Engineer: The target is an IS110 family transposase from Spirosoma, possibly just one domain of it.

Target sequence: MDIRYFVGVDIAKATLDWAVYDGKKIVLQTNTPNTIAGIKTALRLLKTLPDWNPKQAVFCMEHTAPAARRHLQGPLA

Starting binder: EKLKEFNKIFRRPFKGGSLVVFLWYDEDDDDYVVEFSNGERFTLKELIKLYKEFKKERKKKKEEDDEYEFELILLFLINLVEALKNQ

Here is the predicted structure of the unmutated complex.
Amino acid sequence: MDIRYFVGVDIAKATLDWAVYDGKKIVLQTNTPNTIAGIKTALRLLKTLPDWNPKQAVFCMEHTAPAARRHLQGPLA
Amino acid sequence: EKLKEFNKIFRRPFKGGSLVVFLWYDEDDDDYVVEFSNGERFTLKELIKLYKEFKKERKKKKEEDDEYEFELILLFLINLVEALKNQ
Repeated sequence: MDIRYFVGVDIAKATLDWAVYDGKKIVLQTNTPNTIAGIKTALRLLKTLPDWNPKQAVFCMEHTAPAARRHLQGPLA
Repeated sequence: EKLKEFNKIFRRPFKGGSLVVFLWYDEDDDDYVVEFSNGERFTLKELIKLYKEFKKERKKKKEEDDEYEFELILLFLINLVEALKNQ
């Protein structure tokens, strides 16, 4: 399937910052608690986007590498 | 491709030394997949296993800042995939 939305998530201990890019511009930005309830709230907001289909979305986030290197195999780019 | 869109969302170029995480639905496997920028891919079951192993190791060491941050990301990914699958 073609990807329609890119969902960036900035993860903190207590909060999540969500930004949705439609290939042209940011179309949604929100902040939720970093909890199961907060994730469900964000997913409900995503459903309000035109033709939202989670199977046509990519979620992305960044993590600082040192701990990940100890628990992952393969080379970092 | 995915990395280019990541840079636009976060309004900065990806610089080496960080790990970027992507989560999407894989039609061929009919399942959600998490891929780290080093090329490793994980299903929900594999993420849960990795999370449990990491949490066990962290408890032995008590606390290191970057290890706690990775545990936080793994838990978020598990919760997100579970929420997506149960919609």

Analyst: Every structure and binding effect here is computed; none is measured.

Engineer: If the binder takes L50I and F70L, what outcome would you anticipate?

Analyst: Essentially no change in predicted binding, so the start remains the incumbent. Binder position 50 only grazed the target to begin with. In helix 3, Leu70 keeps the phenylalanine's contact with target His63 and loses Ala68, apparently at little cost.

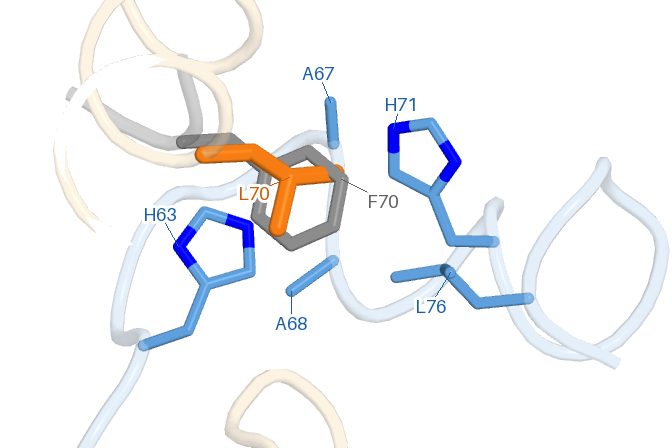
F70L near target His63 and Ala68, with the old side chain gray, the new one orange and target residues blue. In every panel, a dashed line is a polar contact in that particular model; some don't hold up in repeat predictions, and the text doesn't count them.

Engineer: Classify L72R with L77F: enhancing, neutral or detrimental?

Analyst: Enhancing, by prediction, and this variant becomes the incumbent. In binder helix 3, Arg72 touches target Ala12 and Lys13, where leucine touched Ile11 and Lys13. Phe77 keeps the contact with target Met61, and an aromatic ring may suit that sulfur-containing side chain. Either change could be responsible.

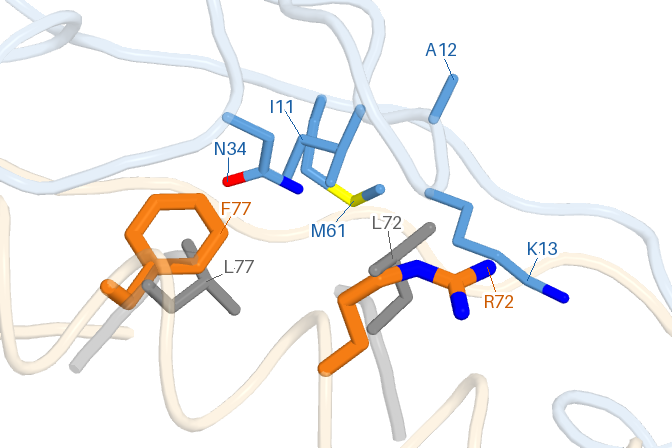
L72R and L77F with target Ile11, Ala12, Lys13 and Met61.

Engineer: True or false: F14M, F22V, K61G and E63Y would boost affinity.

Analyst: True, predicted affinity rises, and all four carry forward. In binder helix 1, Met14 reaches target His63 and Ala65, where phenylalanine had no steady contact. Val22, in strand 1, largely gives up target Val58 and Cys60, while loop positions 61 and 63 make no lasting contact. Binder Phe10 also gains target His63, and Gly17 forms a backbone hydrogen bond with target Ala65. Those additions plausibly help, though no change is isolated.

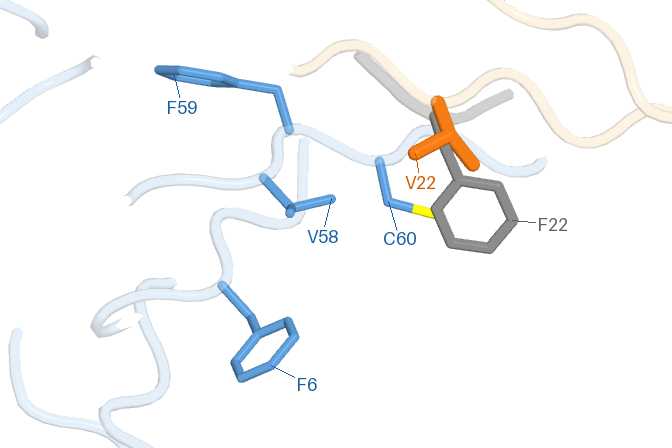
F22V beside target Val58, Phe59 and Cys60.

Engineer: What would you expect from F10Y and L23A?

Analyst: A predicted decline. Binder Tyr10 leaves target His63 for Phe6 and Tyr21. Ala23, in strand 1, retains the backbone hydrogen bond to target Phe59 but loses leucine's hydrophobic packing there. The binder shifts, and its Met14 and Gly17 contacts disappear.

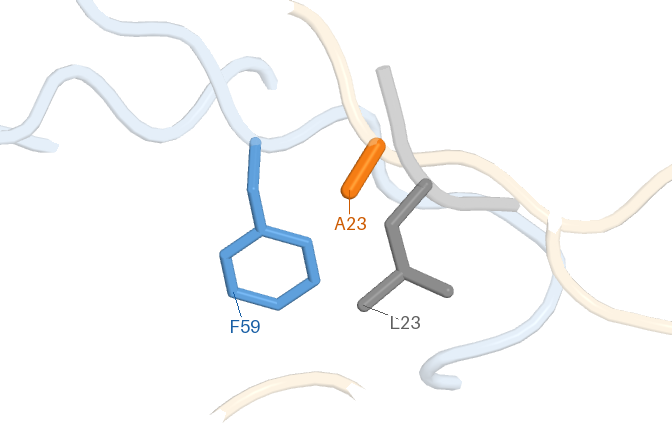
L23A next to target Phe59.

Engineer: How would you class L23A with Y25W?

Analyst: Detrimental in the model. Again the binder's Ala23 hydrogen-bonds to target Phe59 without packing against it. Trp25, further along the strand, keeps target Lys55 but loses Met1. The pose moves, pulling binder Phe10 and Met14 off target His63.

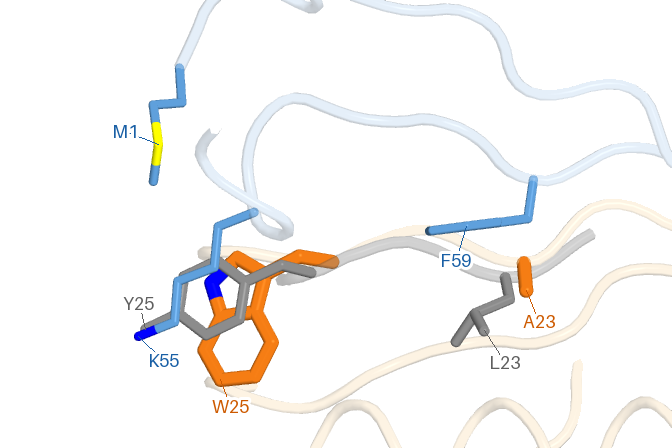
L23A and Y25W with target Met1, Lys55 and Phe59.

Engineer: True or false: L23P, Y25L, Y32W and F77M would strengthen binding.

Analyst: False; predicted affinity falls sharply. Proline has no amide hydrogen to donate, and binder Pro23 loses both the bond and the packing with target Phe59, probably disrupting the strand pairing. Leu25 loses target Met1 and Lys55, Trp32 makes no steady contact, and Met77 still meets target Met61 in a shifted pose.

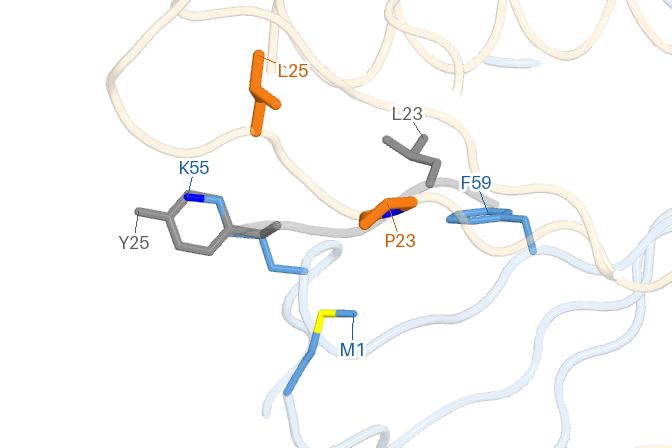
L23P and Y25L with target Met1, Lys55 and Phe59.

Engineer: What do you anticipate for V21F, L23I, F76W and A83I?

Analyst: A large predicted decline. In the binder's strand, Phe21 adds target Ile11, and Ile23 moves its packing from target Phe59 to Met61. In helix 3, Trp76 loses target Val9 and Trp18 while gaining Met61 and a hydrogen bond to Asn34; Ile83 settles against target Ile39, Lys40 and Leu43. The pose shifts, suggesting too much combined bulk for this hydrophobic surface.

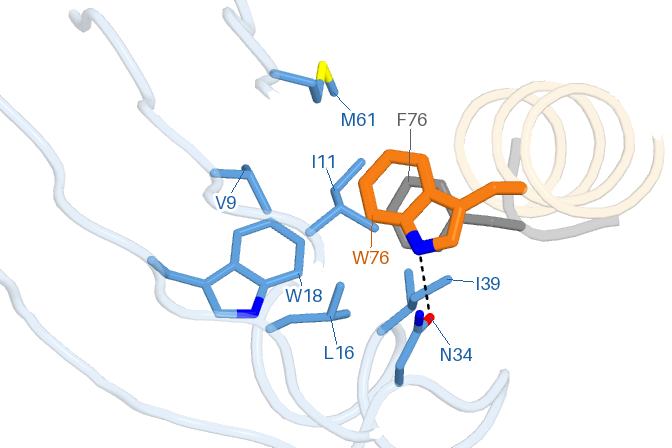
F76W among target Val9, Ile11, Trp18, Asn34 and Met61.

Engineer: Are F10I, S18F, Y25W and A83L enhancing, neutral or detrimental?

Analyst: Detrimental, as modelled. Binder Ile10 loses target His63, and Trp25 loses target Met1. Phe18 still lies against target Glu62 but lacks serine's hydroxyl for hydrogen bonding to the carboxylate. Leu83 gains packing on the target helix around Ile39, but the binder shifts and its Met14 disengages.

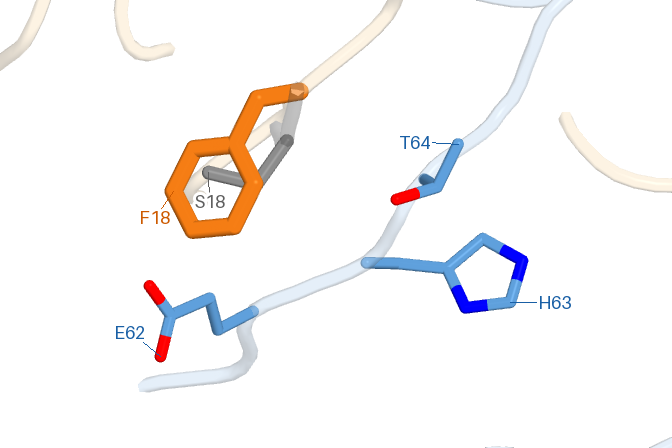
S18F near target Glu62, His63 and Thr64, with the old binder laid onto the new pose.

Engineer: True or false: V21Y, V22A, W24G and L80W would raise affinity.

Analyst: False; computed affinity drops steeply. Binder Tyr21 adds target His63, while Ala22 and Gly24 only brush the target, and glycine may loosen the strand. Trp80 keeps target Phe59 but trades Leu43 for Val9, Trp18, Ile39 and Met61. The binder moves and loses its hold on target Ala65, so extra contacts need not mean a better fit.

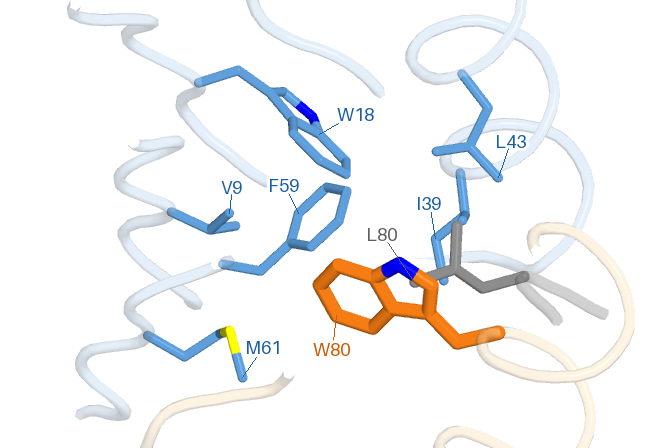
L80W among target Val9, Trp18, Ile39, Leu43, Phe59 and Met61.

Engineer: What outcome do you foresee for Y25W and N86A?

Analyst: Essentially no predicted change; the incumbent stays. Binder Trp25 again keeps target Lys55 and drops Met1, and position 86 has no steady contact either way. Tryptophan thus seems tolerable, which points to L23A as the likelier cause when those two were paired.

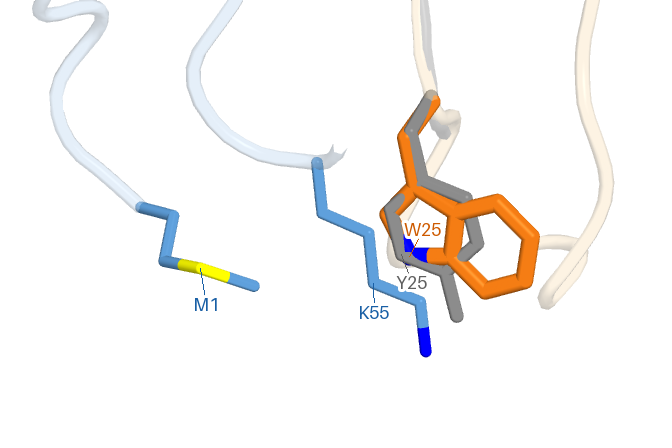
Y25W with target Met1 and Lys55.

Engineer: Classify M14Q, L19V, E27M and R72L.

Analyst: Detrimental to predicted affinity. The binder's polar Gln14 loses methionine's packing on target His63 and Ala65. Val19 loses the backbone bond to target His63, and Met27 cannot replace glutamate's hydrogen bond to the target Met1 backbone. Leu72 keeps target Ile11 and Lys13 and adds Ala12, so the losses elsewhere look more telling.

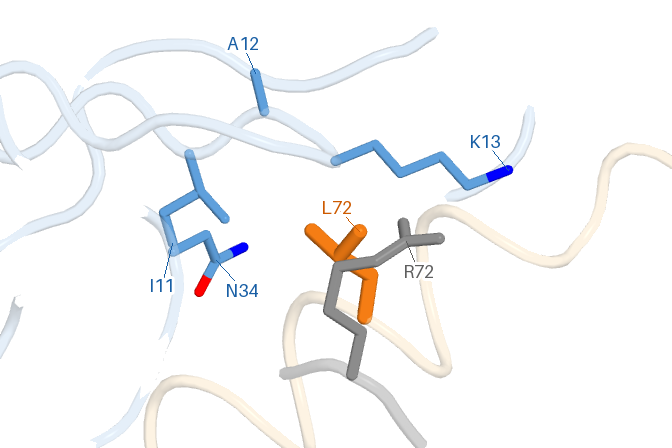
R72L beside target Ile11, Ala12 and Lys13.

Engineer: True or false: F10N and R72Y would improve affinity.

Analyst: False; the prediction goes down. Binder Asn10, small and polar, loses the ring's contact with target His63, and Met14 slips off target Ala65. Tyr72 retains target Ile11 and Lys13 and adds Ala12, leaving position 10 the likelier cause.

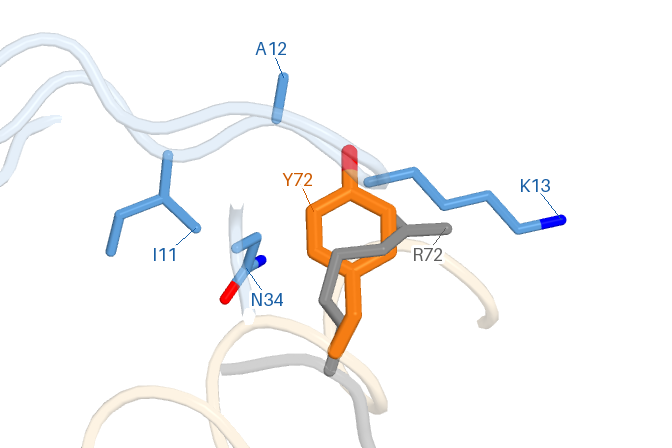
R72Y beside target Ile11, Ala12 and Lys13.

Engineer: What would M14L, Y25P, D30N and R72Y do?

Analyst: Predicted binding declines sharply. The binder's branched Leu14 misses target His63 and Ala65, Asn30 loses a faint contact with target Lys55, and Tyr72 again adds target Ala12. Pro25 gains target Ile3 and Ala57 but may distort the strand. As the pose shifts, binder Gly17 loses its backbone bond and Leu80 leaves target Leu43.

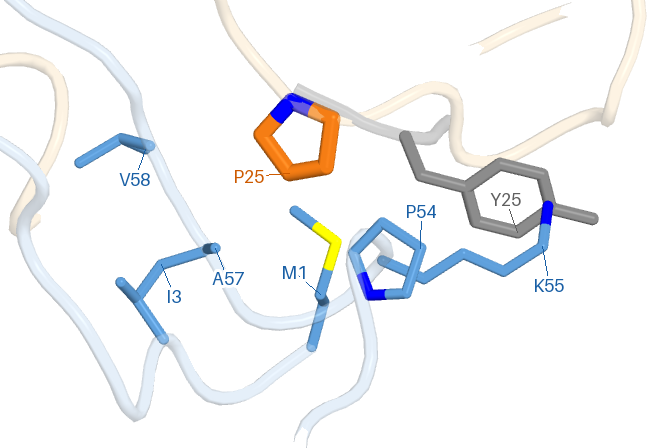
Y25P with target Met1, Ile3, Lys55 and Ala57.

Engineer: Where do V21F, E27Q, E69L and R72E fall: enhancing, neutral or detrimental?

Analyst: Detrimental, computationally. Binder Phe21 preserves valine's contacts with target Met61, but Gln27 and Leu69 lose hydrogen bonds to target Met1 and His63, respectively. Glu72 hardly reaches target Ile11 or Lys13, despite a charge complementary to lysine. The binder also shifts, disengaging its Phe10 and Met14.

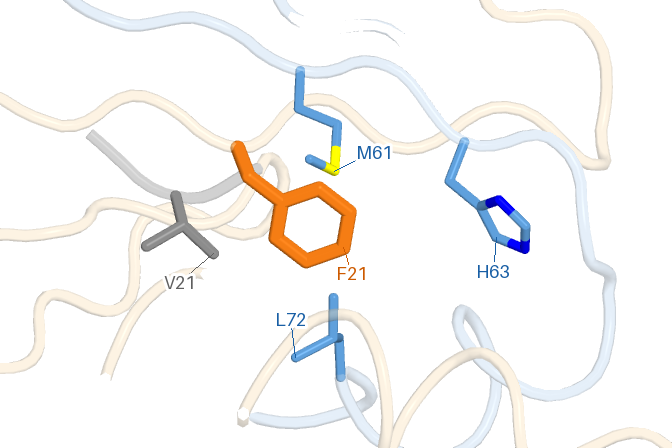
V21F near target Met61 and His63.

Engineer: True or false: L75K and E82R would boost affinity.

Analyst: False; modelled affinity falls. Neither position in binder helix 3 steadily touches the target before or after, so direct contacts don't explain it. The pose does move, taking binder Phe10 and Met14 off target His63.

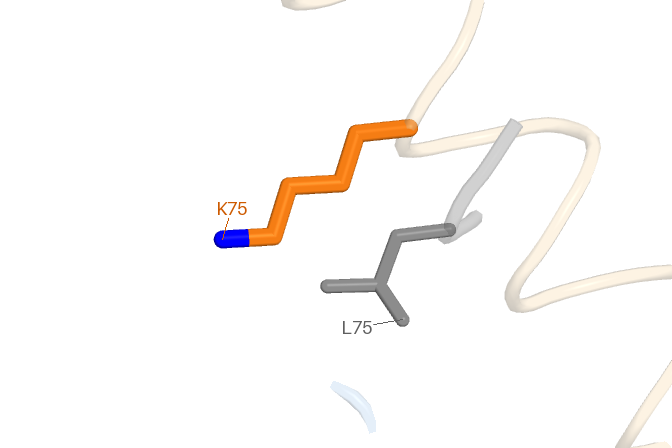
L75K, with no target residue close enough to be drawn.

Engineer: What do you anticipate from L23A with R72A?

Analyst: A decline in predicted binding. Binder Ala23 again loses packing on target Phe59, and Ala72 reaches neither target Ile11 nor Lys13. Both side chains appear too short, and the shifted binder also loses the hydrogen bonds from its Gly17 and Glu69.

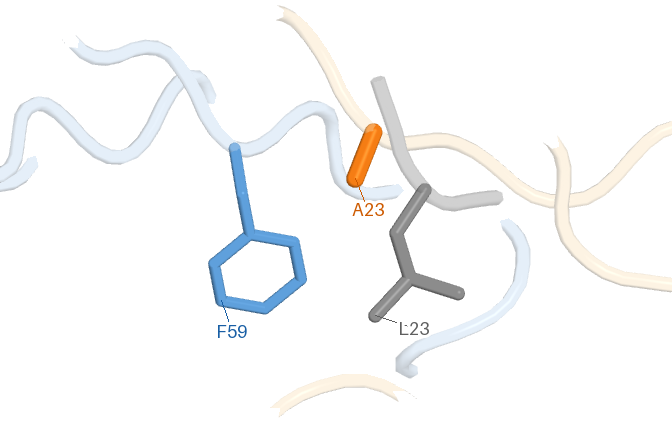
L23A next to target Phe59.

Engineer: Which design is best overall?

Analyst: The incumbent carrying F14M, F22V, K61G, E63Y, L72R and L77F. It is predicted to bind far better than the start, with a confidently modelled interface.

Final binder: EKLKEFNKIFRRPMKGGSLVVVLWYDEDDDDYVVEFSNGERFTLKELIKLYKEFKKERKKGKYEDDEYEFERILLFFINLVEALKNQ

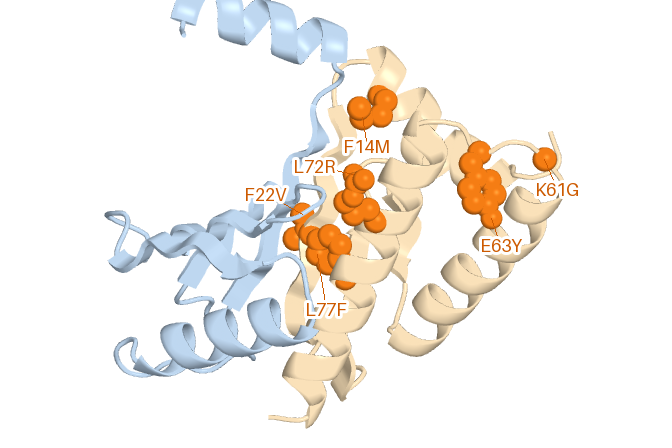
The final complex, with the target pale blue, the binder pale orange and side chains that differ from the start as orange spheres.

Engineer: What does this target want from a binder?

Analyst: The predictions favor an unbroken backbone pairing, with binder Gly17, Leu19, Val21 and Leu23 bonding to target Ala65, His63, Met61 and Phe59. They favor leucine at 23 for packing, and Phe10 and Met14 against target His63. Binder Ser18, Glu27 and Glu69 supply hydrogen bonds to target Glu62, Met1 and His63, while position 25 accepts tyrosine or tryptophan against target Lys55.

In binder helix 3, they favor hydrophobic Ile73, Phe76, Phe77, Leu80 and Leu84 over the target surface formed by Val9, Ile11, Trp18, Leu43, Phe59 and Met61, with a long side chain such as arginine at 72.

Most changes come in groups, so the cautions are inferences: avoid proline in the binder's pairing strand, alanine at 23, added bulk at 21, 76 and 80, and new contacts that cost the hold on target His63 and Ala65.